The target is Csm2 from Leptotrichia, a subunit of a type III CRISPR interference complex.

Target sequence: MGNSKISFSDFKKENNSERRGSNSRNRNGKNIQNNNWNSPKFKVTEIMKEILEKGYRDKSKNVLRKELVSIEAKNIAENMKITNSQLRAFFNELKKLKQKYIDENEKNVDKLHIELLILKSKLEYKKGGKKITNEFSEFMEKNIDIVIKENTIQSYKDFLVFFETVLGYMYGLGGVNNR

Starting binder, a 63-residue minibinder: MSEKAKQELKELREDYIERIGYLNEFVKNHAKTPEAVEEAMDLKANGRKEYREDYIRIIEADQ

The two are predicted to dock like this:
């Protein structure tokens, strides 16, 4: 039943936010086993570790790595689920940050990084409220870490291309809910 | 007031509370510079403005 269309973010939002419940924390008895290597979050974490080590670009050719936008993006998409409304909200927010801090001649990487750290806070809140999945939060947080580590305008642009590539695979694989 | 408008206002309020929550946590626990604090405070001020505007829009659309 209905949901809030608008979140109050200084990032001029354009999409609805989902309603979230207030009761969310009974996790003491959750059975997370030591060798749960089949979990979607574990698989996303392993792929993102490789990406963190290799980076987004093939340094010898100065283009995006072929594996990044093919097998790696596809494997992430296979292990990630999220509602359509949350996915669109995050993608729109990322695109607005690009417009504000990169496209409009204001090259302020430091402010962009502050906004990305605030976005990490938002991800944690939405994960705690069960509005987004653990694997989606992991994917986003690790990519934010890469962008901050690389500390370049180009790395943020590369992240957006990678995000959009994963998004395309997710739609094709049915990982996006109609909620 | 219609049930649609009631639900929209509830969701608007919940989103606003969430936004204030994570901005407050950022300021308290993660902001390392005056510039980071200022950015978060600007986002809170803009969030309040957007909340008021959207509240009015929902009420007016329900008429």
């Amino acid at each position: 039943m209905g949901n809030s269309k608008i979140s109050f973010s200084d990032f001029k939002k354009e999409n609805n936010s989902e309603r979230r419940g207030s009761n969310s924390r009974n996790r003491n008895g959750k059975n997370i086993q030591n060798n749960n290597w089949n979990s979607p979050k574990f698989k996303v974490t392993e792929i993102m570790k490789e990406i963190l080590e290799k980076g987004y670009r093939d340094k010898s050719k100065n283009v995006l790595r072929k594996e990044l936008v093919s097998i790696e993006a596809k494997n992430i998409a296979e292990n990630m689920k999220i509602t359509n409304s949350q996915l669109r909200a995050f993608f729109n927010e990322l695109k607005k940050l690009k417009q504000k801090y990169i496209d409009e001649n204001e090259k302020n990487v430091d402010k962009l990084h502050i906004e990305l750290l605030i976005l990490k806070s938002k991800l944690e809140y939405k994960k705690g409220g069960k509005k987004i999945t653990n694997e989606f939060s992991e994917f986003m947080e690790k990519n934010i870490d890469i962008v901050i580590k690389e500390n370049t305008i180009q790395s943020y642009k590369d992240f957006l291309v990678f995000f959009e590539t994963v998004l395309g695979y997710m739609y094709g694989l049915g990982g996006v809910n109609n909620r | 007031m219609s049930e649609k408008a009631k639900q929209e206002l509830k969701e608007l309020r919940e989103d606003y509370i969430e936004r204030i929550g994570y901005l407050n946590e950022f300021v308290k626990n993660h902001a390392k510079t005056p510039e980071a604090v200022e950015e978060a405070m600007d986002l809170k001020a803009n969030g309040r403005k957007e909340y008021r505007e959207d509240y009015i829009r929902i009420i007016e659309a329900d008429q």

The binder starts out against a target helix that presents a hydrophobic patch, I114, L117 and I118, followed by S121, K122, Y125 and K126. Binder helix 1 meets this surface with E18, Y22, L23 and F26, and helix 2 adds A36 and E39 beside target I114. All structures here are computer models, and every effect on binding is predicted from them, not measured. Each mutant is compared with the parent sequence, meaning the best design up to that point.

## Mutant 1: Y22F, A40L, Y51Q

The prediction for Y22F, A40L and Y51Q together is a large setback. In the parent sequence, Y22 lies against target I118, S121, K122 and Y125, while on helix 2 A40 only grazes target I118 and Y51 has no stable partner. The mutant cannot be placed reliably on the target, and we cannot separate the loss of the hydroxyl at 22 from the other two changes.

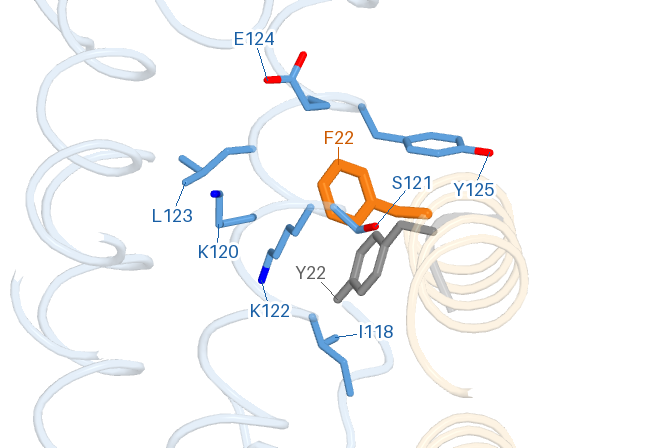
Y22F overlaid on the parent pose near target I118, S121, K122 and Y125, with the old side chain gray, the new one orange and target residues blue. Here and below, any dashes link polar atoms that lie close in one sampled model; the text counts only contacts that most of the models share.

## Mutant 2: Y22M

The Y22M variant is predicted to engage the target far less strongly than the parent sequence does. This single mutation on helix 1 is enough to leave the binder without a convincing pose. Methionine is hydrophobic but narrow and flexible, so it probably cannot replace a broad ring lying between target I118 and Y125.

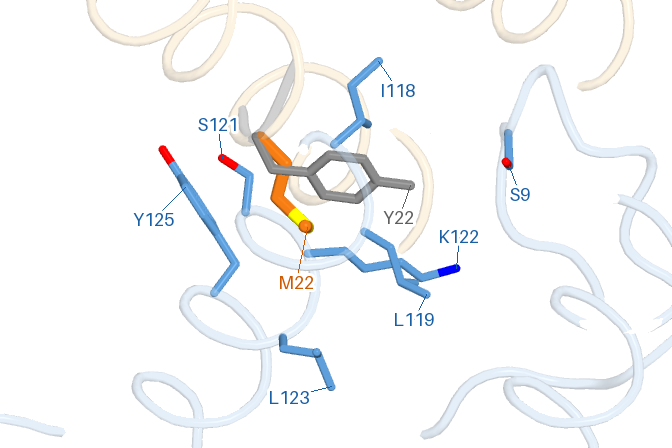
Y22M overlaid on the parent pose, with target I118, S121, K122 and Y125.

## Mutant 3: E14I, L23F, Y51T

Carrying E14I, L23F and Y51T, the binder is severely impaired in predicted binding. Of the original residues, only L23 on helix 1 holds a contact, with target I118. Phenylalanine may be too bulky there, but with three mutations and no dependable model of the complex, that remains a guess.

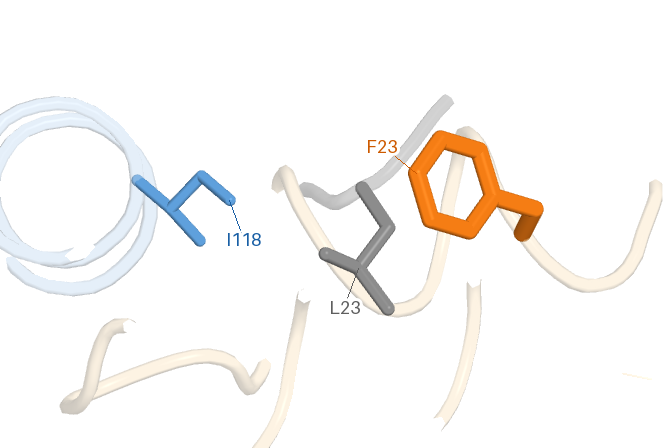
L23F overlaid on the parent pose beside target I118.

## Mutant 4: R19Y

R19Y yields a binder that is predicted to be tighter, and it becomes the parent sequence. The arginine on helix 1 has no lasting contact. The tyrosine reaches the target's N-terminal segment, resting against S7, F8 and F11 and hydrogen bonding to the backbone of I6 and F8. It likely suits this spot because it offers both a ring for the phenylalanines and a hydroxyl for exposed backbone.

The whole pose shifts as well. Binder E11 now meets target R19, and binder D15 meets target F8 and K12. In exchange, binder E18 gives up its packing against target K126, and binder L23 leaves target I118.

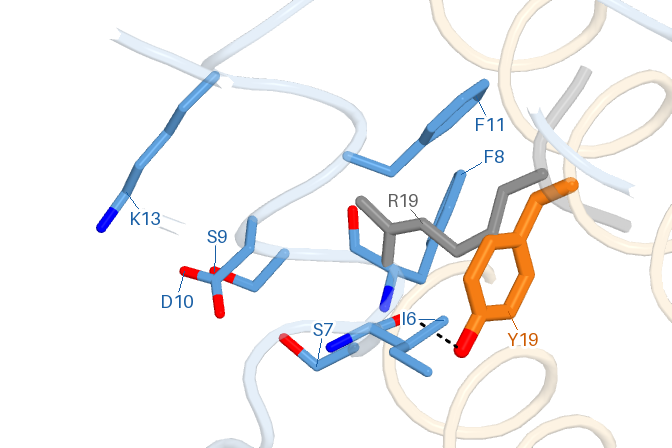
R19Y with target I6, S7, F8 and F11.

## Mutant 5: E25K

The E25K variant is expected to bind much worse. E25, on binder helix 1, leans on target Y125 and sits close to the like charge of target E124, so a lysine looks attractive on paper. Yet no credible complex emerges, and the contacts do not explain why.

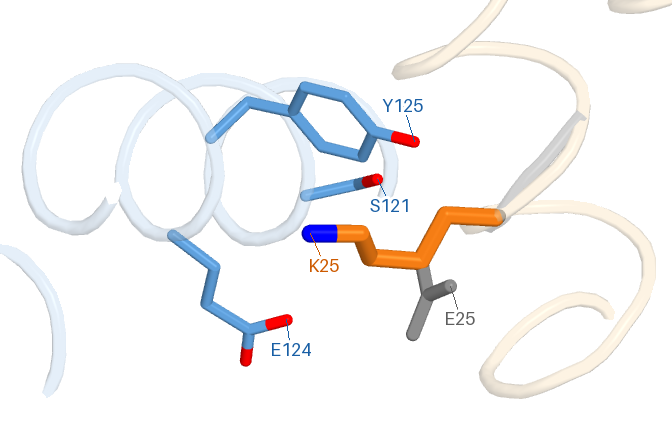
E25K overlaid on the parent pose, with target S121, E124 and Y125.

## Mutant 6: Y16L, G21T, F26W

For Y16L, G21T and F26W, the computed result is a major setback. All three alter contacts made by helix 1: Y16 touches target F8, G21 has a backbone hydrogen bond with target Y125, and F26 covers target L117 and I118. Removing a ring, adding a branched side chain or enlarging a ring could each disturb the fit, and the pose is too uncertain to tell us which does.

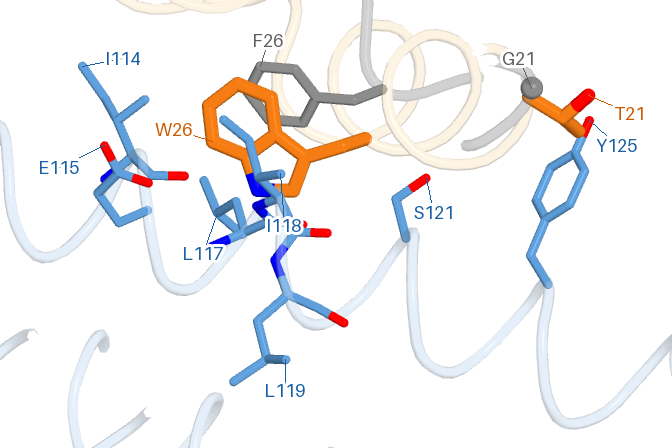
F26W and G21T overlaid on the parent pose, with target L117, I118, S121 and Y125.

## Mutant 7: E39R

With E39R, the binder is modelled as engaging the target far more weakly than the parent sequence. E39 on helix 2 rests on target I114, near the negative charge of target E115. Arginine could in principle turn that repulsion into attraction, but in this background the binder finds no well-defined position, a result the local contacts do not account for.

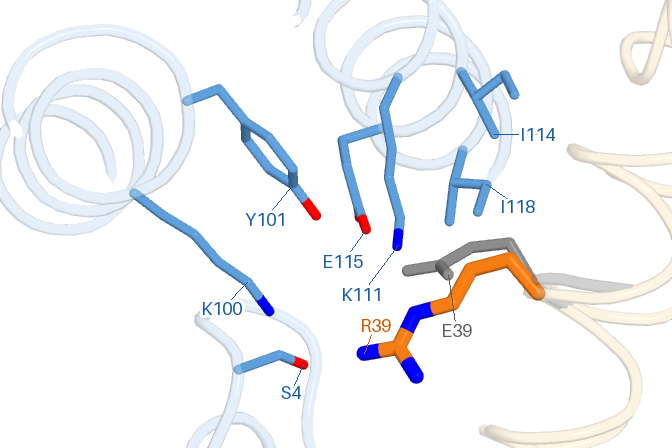
E39R overlaid on the parent pose, with target K111, I114, E115 and I118.

## Mutant 8: Y16M

Y16M leaves the binder badly impaired in predicted binding, with no trustworthy pose. In the parent sequence, Y16 sits against target F8, the same ring that binder Y19 contacts from one helical turn away. The likely lesson is that methionine substitutes poorly for this aromatic pairing.

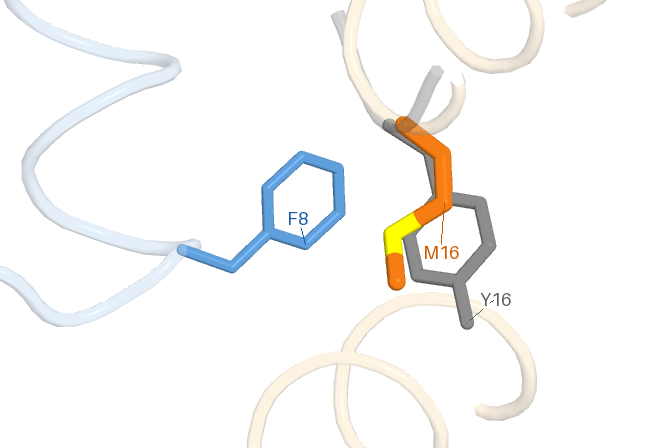
Y16M overlaid on the parent pose beside target F8.

## Mutant 9: Y22M

Y22M, now applied alongside Y19, again yields a much looser binder by prediction. In the shifted pose, binder Y22 touches target F11 as well as I118, S121, K122 and Y125, and has a backbone hydrogen bond with S121. Its ring thus bridges two target segments. The methionine mutant has no reliable placement, presumably because it cannot fill that space.

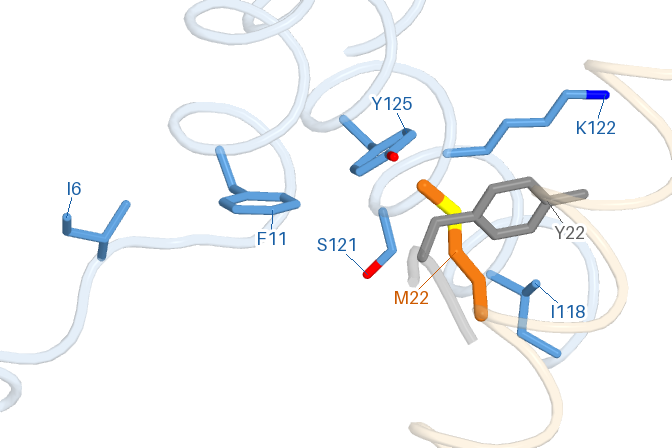
Y22M with target F11, I118, S121, K122 and Y125.

## Mutant 10: Y16S, E25D, Y51A

The variant with Y16S, E25D and Y51A is expected to bind far worse. Binder Y16 and Y51 both contact target F8 in the parent sequence, so two rings around it disappear at once. Aspartate at 25 keeps the negative charge near target E124, with less reach toward Y125. The lost aromatic packing is a plausible cause, though the pose is unresolved and no mutation is isolated.

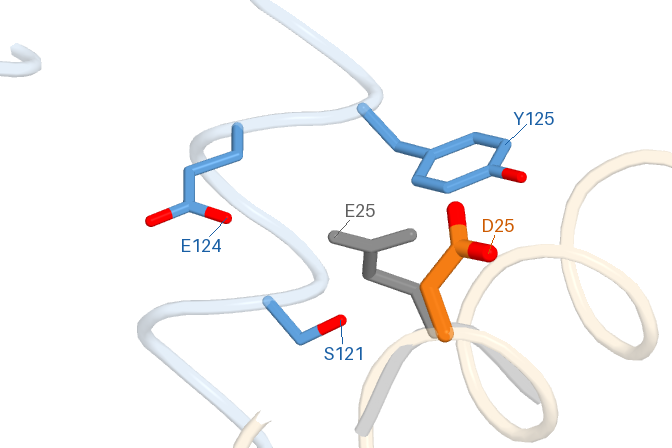
E25D overlaid on the parent pose, with target S121, E124 and Y125.

## Mutant 11: E25S, E35L, L43A

The prediction for E25S, E35L and L43A is an improvement, and all three pass into the parent sequence. Serine at 25 keeps the contact with target Y125 while removing a negative charge beside target E124. On helix 2, E35 only brushes target I114, whereas leucine settles against both I114 and K111. Alanine at 43 gives up most of a contact with target I6.

Elsewhere, target R19 gains a backbone hydrogen bond with binder E11 and a salt bridge with binder E14, and binder H30 reaches target K120. Less repulsion and better hydrophobic cover could both contribute, but this mutant cannot apportion the credit.

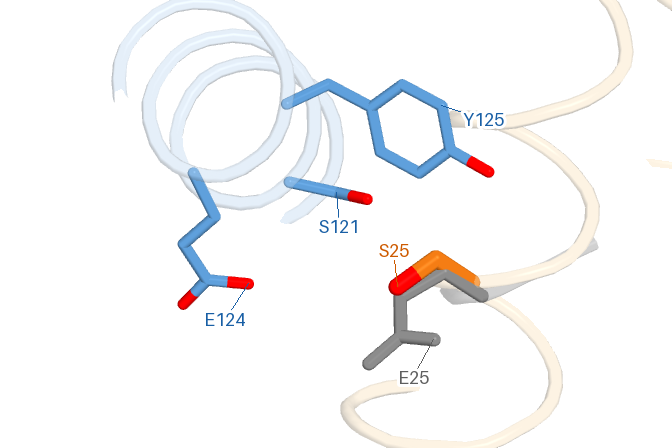
E25S with target S121, E124 and Y125.

## Mutant 12: D15E, A36I, Y51R

The D15E, A36I and Y51R variant is computed to engage the target much less strongly than the parent sequence. Binder D15 is well connected: it touches target F8 and K12, hydrogen bonds to N15 and forms a salt bridge with target R19. An extra methylene could upset that geometry. Equally, isoleucine at 36 could crowd target I114, or arginine at 51 could suit target F8 poorly. Without a dependable pose, all three remain suspects.

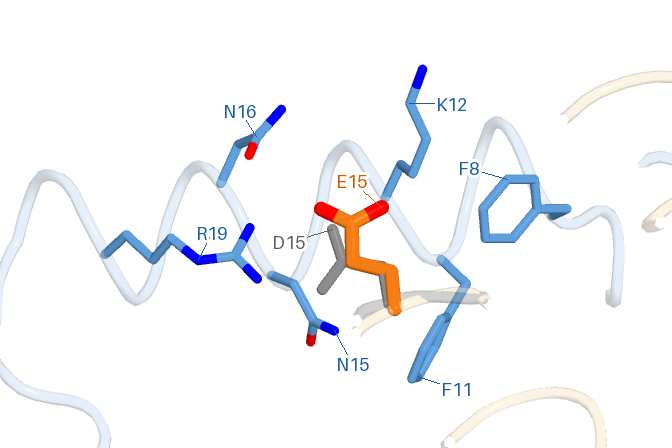
D15E overlaid on the parent pose, with target F8, K12, N15 and R19.

## Mutant 13: L35E

Carrying L35E, the binder is greatly impaired in predicted binding and loses its defined pose. This reversion isolates one part of mutant 11 and shows that the parent sequence depends on L35. Leucine probably shields target I114 and the aliphatic stem of K111 in a way that glutamate cannot. Whether binder S25 and A43 also help stays open.

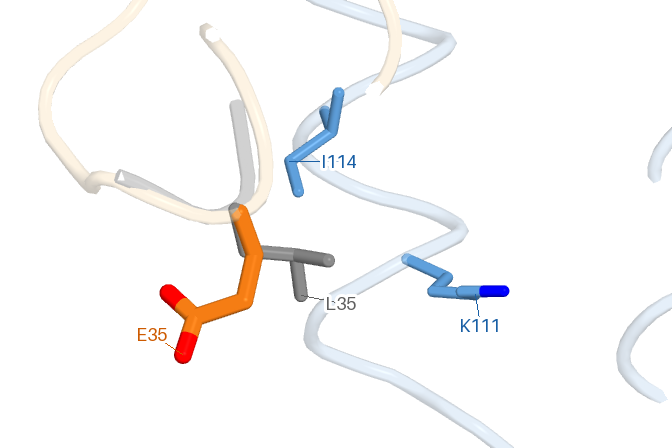
L35E overlaid on the parent pose, with target K111 and I114.

## Mutant 14: E39R

E39R, applied to this parent sequence, yields a predicted tighter binder and is carried forward. The glutamate has a salt bridge with target K111 but lies near target E115. Arginine pairs with E115 instead, keeps the contact with target I114 and extends to target K5 and I118. Binder Y19 meanwhile stops packing against target I6.

The same mutation is a large predicted loss in mutant 7, and the two backgrounds differ only by E25S, E35L and L43A. Charge pairing alone therefore cannot be the explanation. Positions 35 and 43 flank 39 on the same helical face, so perhaps removing E35 frees the arginine from a competing partner, or the smaller A43 gives it room.

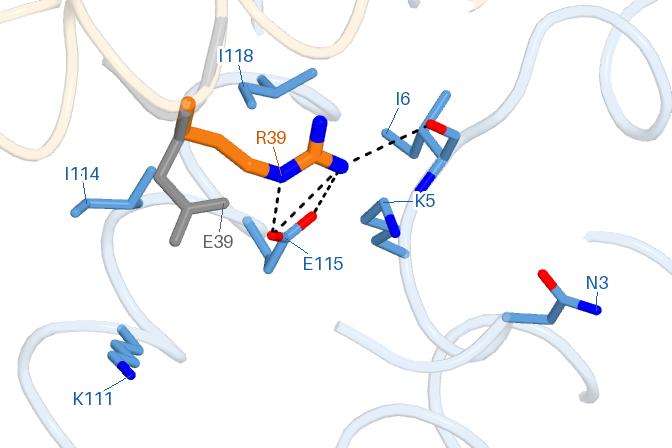
E39R with target K5, K111, I114, E115 and I118.

## Mutant 15: Y16M

The Y16M variant of the updated parent sequence is again expected to bind far worse. Binder Y16 still lies against target F8, and with methionine the complex is once more poorly defined. The gains made elsewhere apparently cannot compensate for losing this ring.

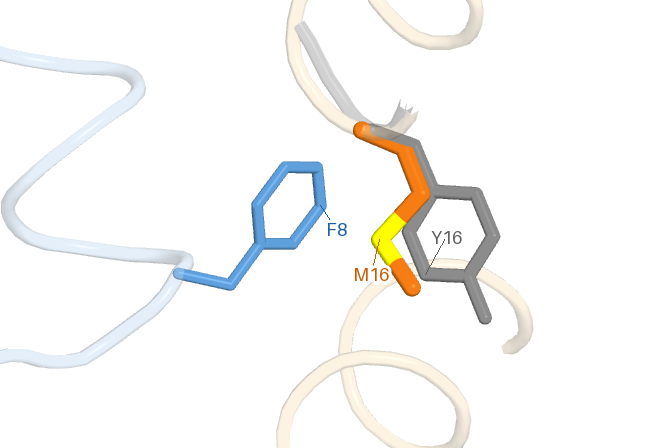
Y16M overlaid on the parent pose next to target F8.

## Mutant 16: S25H

For S25H, the computed result is roughly neutral, and the parent sequence keeps its serine. Serine touches target Y125, whereas histidine lies against target S121 and hydrogen bonds to E124. One set of contacts seems to be traded for another of similar worth.

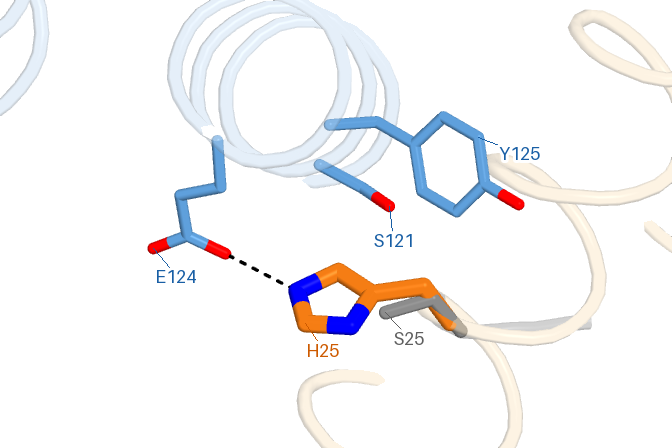
S25H with target S121, E124 and Y125.

## The resulting design

The best design is mutant 14, which carries R19Y, E25S, E35L, E39R and L43A. It is predicted to bind far better than the starting binder, and its interface is modelled with confidence.

Final sequence: MSEKAKQELKELREDYIEYIGYLNSFVKNHAKTPLAVERAMDAKANGRKEYREDYIRIIEADQ

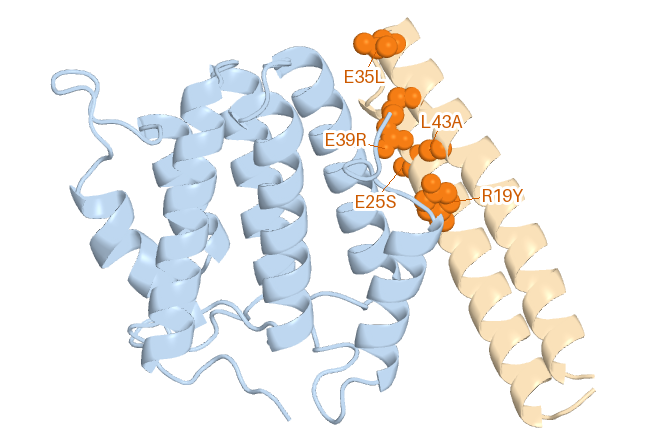
The whole final complex, with the target pale blue, the binder pale orange and side chains that differ from the start as orange spheres.

## What this target wants

The predictions favor a binder that spans the target's N-terminal segment and its I114 to Y125 helix with aromatic side chains. Binder Y16, Y19 and Y51 gather around target F8, Y22 bridges target F11 and Y125, and F26 covers target L117 and I118. Single mutations support tyrosine at 16, 19 and 22, while F26 and Y51 are changed only in combination.

On helix 2, the predictions favor leucine at 35 against target I114, and arginine at 39 facing target E115, the latter only in the background containing S25, L35 and A43. At 25, serine and histidine serve about equally. Binder acids line the modelled interface, with E14 and D15 pairing with target R19, E18 with target K131 and D54 with target K12, though none is tested alone.

The changes predicted to be worth avoiding are methionine in place of the rings at 16 or 22, glutamate at 35 and lysine at 25. More generally, a nearby opposite charge on the target is not enough to justify a charge reversal, whose value can depend on the rest of the binder.